# An antibody Fv against a cyanobacterial DUF3887 protein

This site on a DUF3887 domain-containing protein from Cyanophyceae mixes aromatic and aliphatic side chains with amides and charges, spread across helices and strands. A binder has to cover the nonpolar surface without leaving buried polar groups short of partners.

Target: MKSTPSNQPEQSVQKTFTNLINALEQNNYTNFISQGNPAFKEGLTKQIFTHVSEQLAPRLKKGYSSVFLTKLNQQGYQVYLWKLSFKDGSDDIVARLSLKDAKVAGFWLN

Starting Fv: VH: QVQLVQSGAEVKKPGASVKVSCKAFGYKITTSFIHWVRQAPGQGLEWVGWILPHDGDTNYAQKFQGRVTMTRDTSISTAYMELSRLRSDDTAVYYCARELYLRGYLDIWGQGTMVTVSS VL: DIQMTQSPSSVSASVGDRVTIACRASESIFKVLNWYQQRPGKAPQLLIYAASNLHSGVPSRFSGSGSGTDFTLTINSLQPEDFATYYCQQALGFSWTFGGGTKLEIK

The two are predicted to dock like this:
Amino acid sequence: MKSTPSNQPEQSVQKTFTNLINALEQNNYTNFISQGNPAFKEGLTKQIFTHVSEQLAPRLKKGYSSVFLTKLNQQGYQVYLWKLSFKDGSDDIVARLSLKDAKVAGFWLN
Amino acid sequence: QVQLVQSGAEVKKPGASVKVSCKAFGYKITTSFIHWVRQAPGQGLEWVGWILPHDGDTNYAQKFQGRVTMTRDTSISTAYMELSRLRSDDTAVYYCARELYLRGYLDIWGQGTMVTVSS
Amino acid sequence: DIQMTQSPSSVSASVGDRVTIACRASESIFKVLNWYQQRPGKAPQLLIYAASNLHSGVPSRFSGSGSGTDFTLTINSLQPEDFATYYCQQALGFSWTFGGGTKLEIK
């Protein structure tokens, strides 16, 4: 008997996702990179983070919702996807969180 | 100005290897992924893989597993792609391209390196 | 791997025409799709990211739409400099795939 894939992420992954979004909303670079692996912490510069946070934080503060979409396994990485919808009526975003060895290896907002 | 500058054209015989370089200017290469994309004459774009220069981690398209090796030297802000056991259908222009964290797209491309494999 | 299919493979149109190019993914990629423009003899350049967002400096006559598996690129009021090949590309996860390309020829 095969189990079906989960339609929800593990609780720890959901918490990581929520923490990353909260850090973007609060323009908190230190908290944003804190759960990252060494490459993420060094590669995601404060300049890149701040630019994204300044564009996104006003939308997040007006209200948003998130819906888990799917999980992918690719070459030792686990990639989790959510849809973000904003109460200000602006376009939805797909947030992508990659993990390797339980550390954040990447985070994308498309 | 941010740019990626690649090594010059190469002519190789079947069975040989080629190593293409990609030097980053105007930013720290360790703050990005470097992707490699090839294009055979008159054909479309084909993704080869990426390297993360910070730690040297790589991810290759299945077609290239076992024949491609991507490396870097961060002290000279340079990424490399080596393709071994060349055959005529490896004749292509090879591009490097940058992906910044949080982006999910290739914002800066090198000029391309023509690799010709012929006897 | 996620396969990306573009249609048509080529199209001829006149200056001022509206042109639509299609891209289909073999499975849902949500909105995680980019478009690139490649002029003859040049490296590709980013045109659109996340299905519908214009990259900086891209003229407003370009637009993108779609989600899931079906996407379109539209050029309103075609200009001579739009003679190029257009590629869609999925960026879901770490293994990326390009479409086969659509060559746009100006009559």

All structures and binding outcomes here come from computation, not experiment. Numbering runs sequentially along each chain and follows no antibody scheme. Each variant is built on and compared with the parent, the best design up to that point.

## CDR-H3 and the target's last strand

Heavy-chain G104R replaces a glycine that only grazes target Arg96, Trp108 and Asn110. Predicted affinity falls sharply, and the model finds no reliable binding mode. Arginine probably lacks room here, and it may also repel target Arg96.

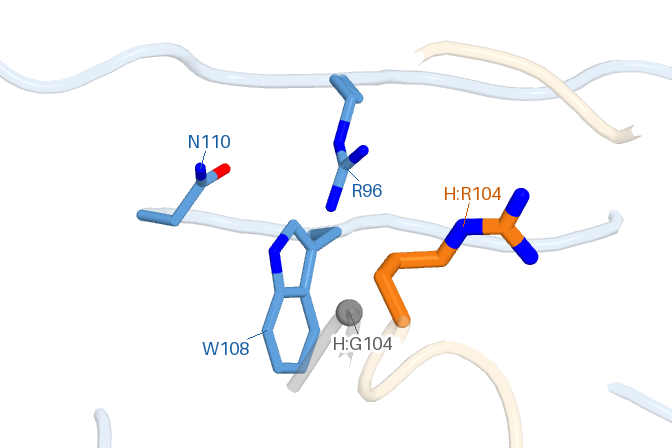
Heavy-chain G104R with target Arg96, Trp108 and Asn110, showing the old residue in gray, the new in orange and the target in blue. Throughout, dashed lines are the polar contacts of just the one model drawn; the description keeps to bonds found in a majority of the models.

Heavy-chain L102P/G104Y changes the same glycine and a leucine resting on target Leu44 and Phe107. This variant is predicted to bind far worse, and its placement is uncertain. Proline could distort the loop and tyrosine could crowd the strand, but their effects cannot be separated.

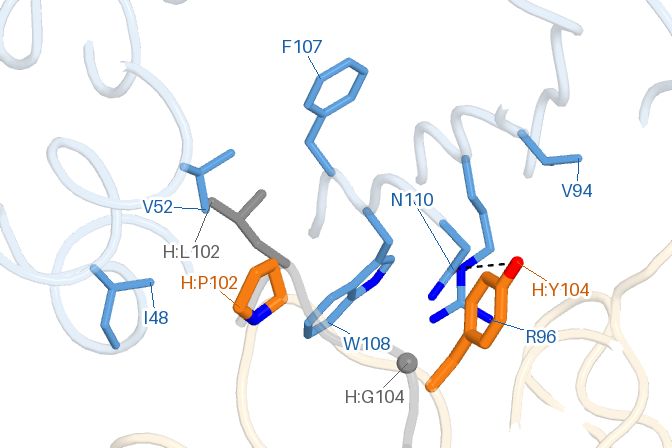
Heavy-chain L102P/G104Y with target residues including Arg96, Phe107, Trp108 and Asn110.

## Loops facing the helices and sheet

Heavy-chain H54L/light-chain L92Y replaces a histidine that touches target Pro38 and Ala39 and hydrogen-bonds to Glu42, plus a leucine lying against target Leu72 and Leu81. By the model, binding is much less likely, and no dependable complex emerges. The lost hydrogen bond or tyrosine's bulk could be responsible.

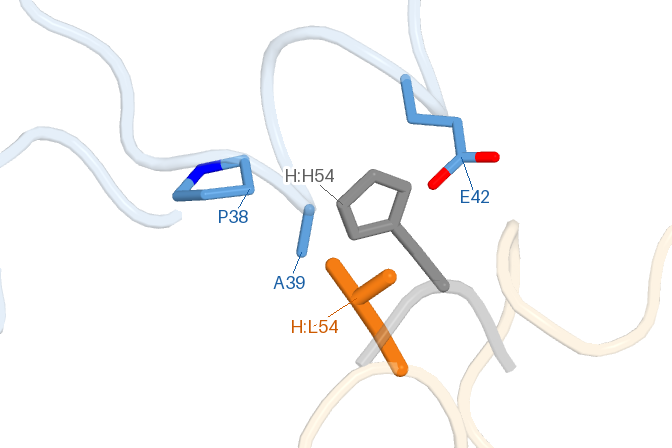
Heavy-chain H54L with target Pro38, Ala39 and Glu42.

In heavy-chain T31W/light-chain F30D, the outgoing threonine contacts target Thr45, and the phenylalanine covers target Leu69, Thr70 and Leu81. Predicted affinity drops steeply, leaving the new contacts unresolved. Putting a carboxylate on a largely nonpolar patch is a plausible cost, though tryptophan may contribute.

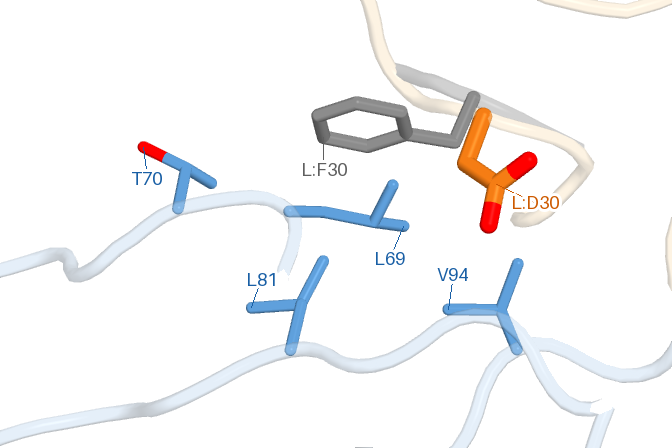
Light-chain F30D, overlaid on the parent's pose, with target Leu69, Thr70, Leu81 and Val94.

Heavy-chain G104L/light-chain A50K alters two small residues beside target Asn110: the glycine brushes it and the alanine sits against it. The pair is predicted to bind much worse and cannot be placed reliably. Leucine is uncharged, so crowding is the simplest explanation common to all three glycine replacements, although lysine confounds this case.

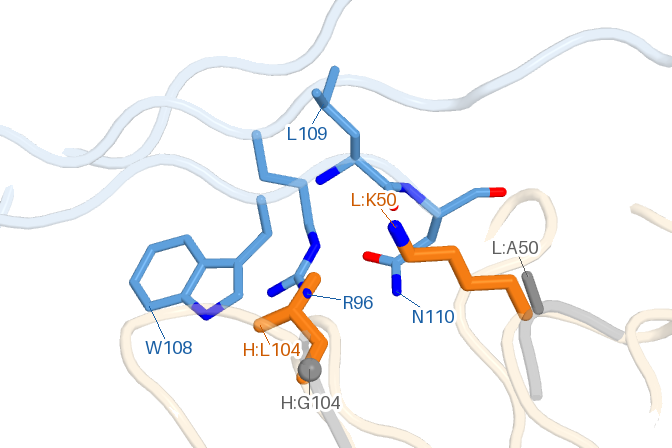
Heavy-chain G104L/light-chain A50K, overlaid on the parent's pose, with target Arg96, Trp108, Leu109 and Asn110.

Light-chain L92N changes only the leucine on target Leu72 and Leu81. The model makes it far less likely to bind and gives no trustworthy geometry. Asparagine is similar in size but polar, which suggests that this patch needs nonpolar cover.

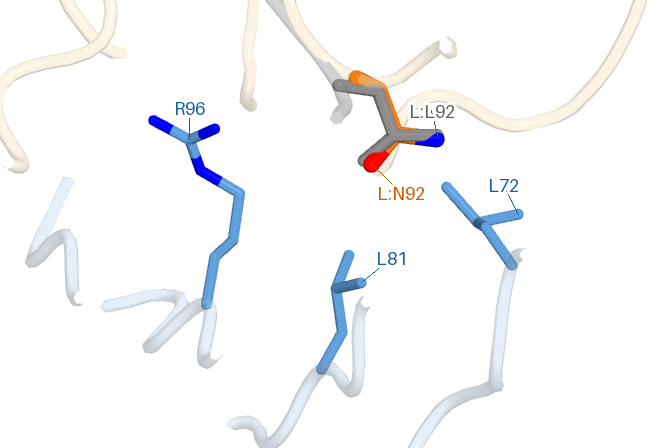
Light-chain L92N, overlaid on the parent's pose, with target Leu72, Leu81 and Arg96.

Heavy-chain L102F/light-chain K31Y replaces the leucine against target Leu44 and Phe107 and a lysine that scarcely reaches target Asp92. A large fall in predicted affinity follows, with no settled pose. Phenylalanine may fit the leucine's space poorly, but losing the lysine's charge could also matter.

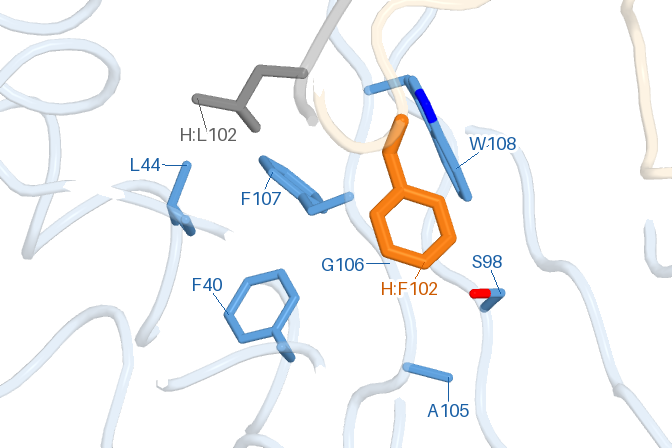
Heavy-chain L102F, overlaid on the parent's pose, with target residues including Phe40, Leu44 and Phe107.

Heavy-chain D57P/light-chain V32Y replaces an aspartate that hydrogen-bonds to target Tyr77 and forms a salt bridge with Lys100, along with a valine touching target Val94 and Arg96. Predicted binding is far worse and the arrangement unclear. Proline cannot make those polar contacts, and tyrosine may be too large. The starting design remains the parent.

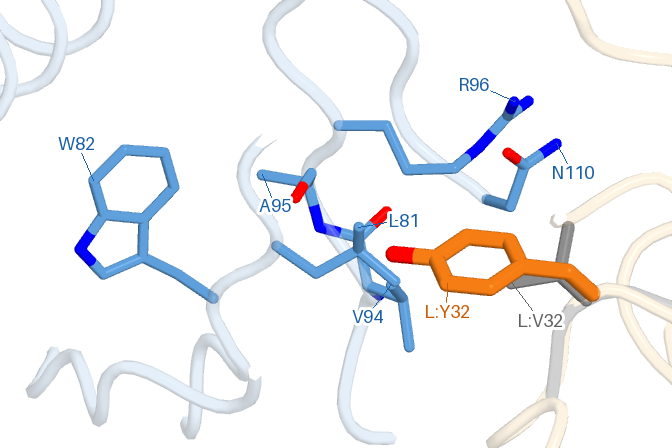
Light-chain V32Y, overlaid on the parent's pose, with target residues including Val94, Arg96 and Asn110.

## The central face: CDR-H1, CDR-L3 and CDR-H3

Heavy-chain F33Y/light-chain G93T changes a phenylalanine on target Trp108 and a glycine in marginal contact with target Leu72, Gln74, Val79 and Arg96. Predicted affinity rises greatly, and this variant becomes the parent.

Heavy-chain Tyr33 keeps the tryptophan contact, while light-chain Thr93 and Phe94 now both rest against target Gln74. Heavy-chain Leu52 loosens from target Ala39, heavy-chain Tyr60 loses its backbone hydrogen bond to target Gln75, and light-chain Phe94 leaves target Ser98. Threonine may fill a gap and stiffen its loop, but neither mutation is tested alone.

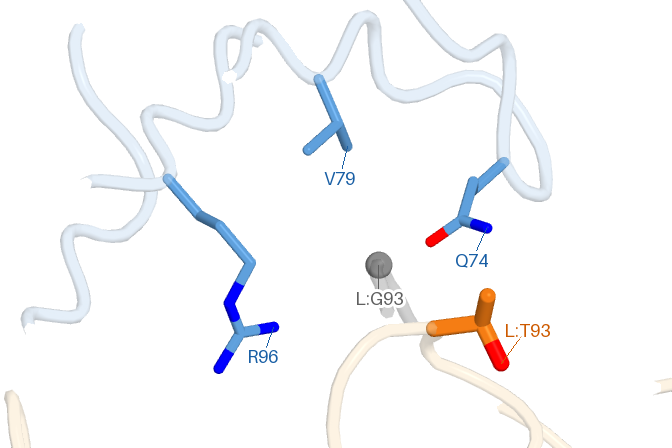
Light-chain G93T with target Gln74, Val79 and Arg96.

Heavy-chain L102V shortens a leucine that, in this parent, reaches target Phe32, Leu44, Val52 and Phe107. The variant is predicted to bind worse. Valine keeps target Leu44 and picks up Leu109 but loses the others, so it is probably too short for this hydrophobic pocket.

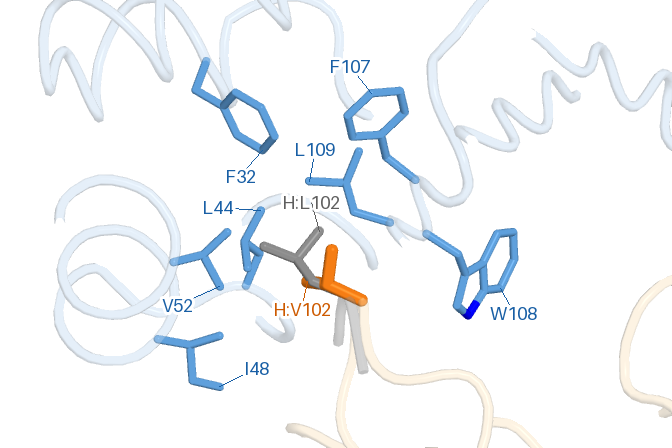
Heavy-chain L102V with target residues including Phe32, Leu44, Val52, Phe107 and Leu109.

Light-chain F94T replaces a ring set among target Gln74, Tyr77, Val79 and Trp108, on a backbone hydrogen-bonded to Gln74. Binding becomes less likely, by the model. Threonine retains the Gln74 contacts and adds a side-chain hydrogen bond there. Heavy-chain Trp50 also meets target Tyr77, and heavy-chain Tyr60 regains its bond to target Gln75. These gains apparently cannot repay the lost aromatic packing.

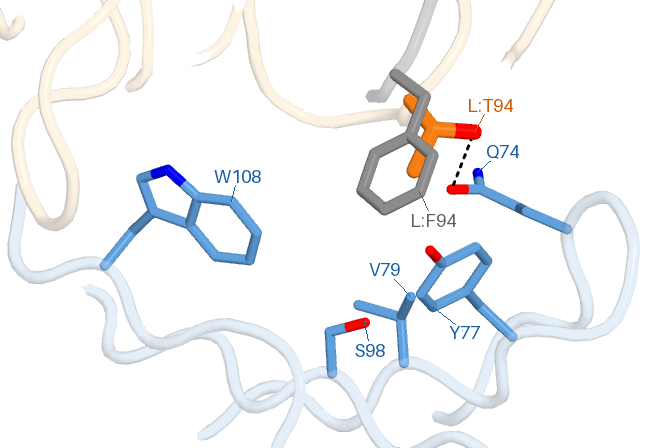
Light-chain F94T with target Gln74, Tyr77, Val79, Ser98 and Trp108.

Heavy-chain L102I/light-chain L92M exchanges the pocket leucine and the leucine that touches target Leu81 while its backbone bonds to target Arg96. Predicted affinity falls a long way, no credible complex results, and the parent stands. Both replacements are hydrophobic, so shape probably matters at one position or both.

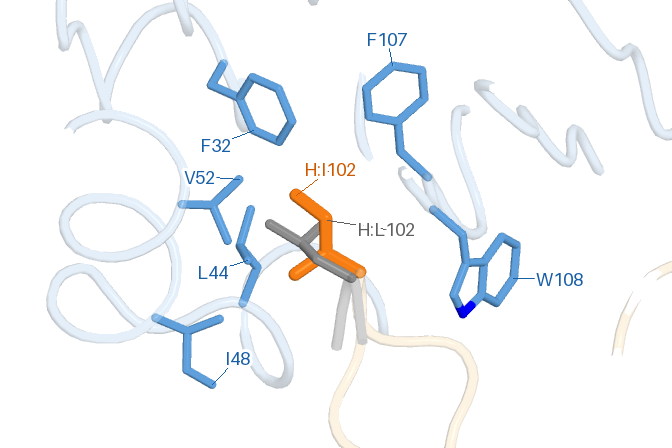
Heavy-chain L102I with target residues including Phe32, Leu44, Val52 and Phe107.

## The helical edge and the target's C-terminus

Heavy-chain L52N/H54M changes a leucine now just skimming target Ala39 and the histidine that contacts target Pro38, Ala39 and Glu42. The pair is predicted to bind better and is carried forward.

Heavy-chain Asn52 remains peripheral, Met54 lies against target Ala39 and Glu42 without histidine's hydrogen bond, and heavy-chain Asp55 gains contact with Ala39. Heavy-chain Thr31 and Leu100 lose their packing with target Gly43 and Ile48, respectively, and heavy-chain Tyr101 loses its hydrogen bond to the target Ala39 backbone. This mixed exchange does not clearly explain the gain.

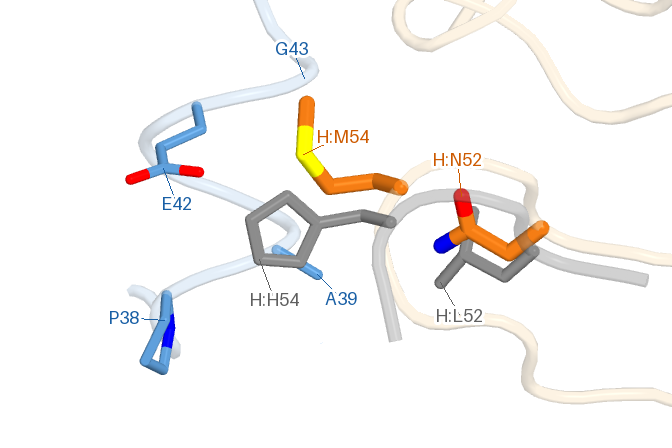
Heavy-chain L52N/H54M with target Pro38, Ala39, Glu42 and Gly43.

Heavy-chain T30L replaces a threonine at the fringe of target Gly43. Predicted affinity is essentially unchanged, so the parent is kept. Leucine makes the same faint contact, suggesting a position that mostly faces solvent.

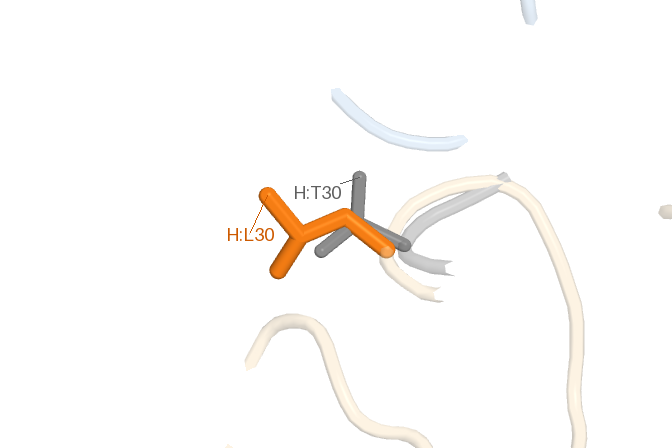
Heavy-chain T30L, with no target residue near enough to draw.

Heavy-chain N52F/light-chain A50S alters the asparagine near target Ala39 and the alanine against target Asn110. The model finds this variant much less likely to bind. Phenylalanine still hardly reaches Ala39, while serine keeps the Asn110 contact and adds a hydrogen bond to its backbone. Light-chain Phe94 loses contact with target Trp108, hinting at a wider shift that either mutation could cause.

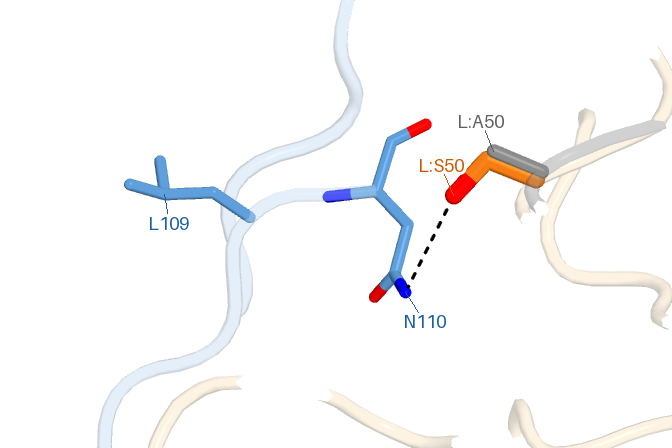
Light-chain A50S with target Leu109 and Asn110.

Heavy-chain R103Y replaces an arginine whose backbone hydrogen-bonds to target Asn110. Predicted affinity rises, and the mutation is kept. Tyrosine preserves that bond and lays its side chain against target Val52, probably suiting this nonpolar helix surface better than a flexible, charged residue.

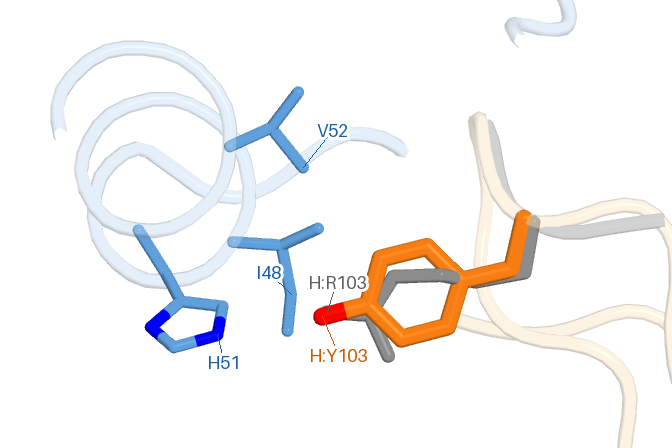
Heavy-chain R103Y with target Ile48, His51 and Val52.

## The whole interface

The best design carries heavy-chain F33Y/L52N/H54M/R103Y and light-chain G93T. It is predicted to bind far better than the start, and its interface is modelled with confidence.

Final Fv: VH: QVQLVQSGAEVKKPGASVKVSCKAFGYKITTSYIHWVRQAPGQGLEWVGWINPMDGDTNYAQKFQGRVTMTRDTSISTAYMELSRLRSDDTAVYYCARELYLYGYLDIWGQGTMVTVSS VL: DIQMTQSPSSVSASVGDRVTIACRASESIFKVLNWYQQRPGKAPQLLIYAASNLHSGVPSRFSGSGSGTDFTLTINSLQPEDFATYYCQQALTFSWTFGGGTKLEIK

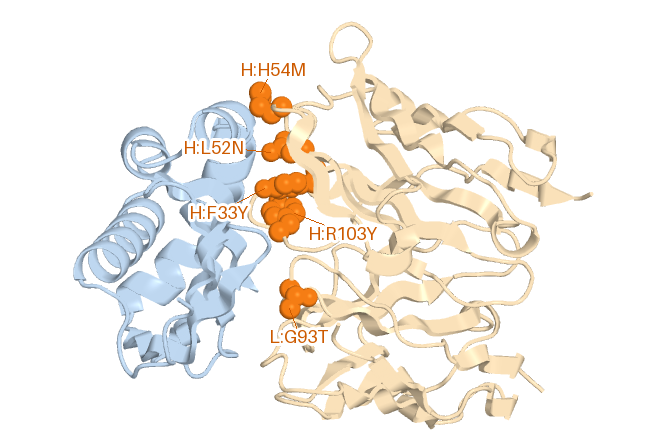
The final complex, with the target pale blue, the binder pale orange and side chains that differ from the start as orange spheres.

The predictions favor well-fitted nonpolar anchors: heavy-chain Leu102 in the pocket of target Phe32, Leu44, Val52 and Phe107, light-chain Leu92 on target Leu81, and light-chain Phe94 among target Tyr77, Val79 and Trp108. They also favor tyrosine at heavy-chain 103 and glycine at 104. Support for heavy-chain Tyr33, Asn52 and Met54 and light-chain Phe30, Val32, Ala50 and Thr93 comes only from paired mutations.

Around these anchors, the modelled complex has binder backbone hydrogen bonds to target Gln74, Arg96, Leu109 and Asn110, while heavy-chain Asp57 and Glu99 bond to target Tyr77 and Trp108, respectively. The predictions argue against bulk at heavy-chain 104, a shortened or reshaped side chain at heavy-chain 102, a polar residue at light-chain 92, and trading the ring at light-chain 94 for an extra hydrogen bond.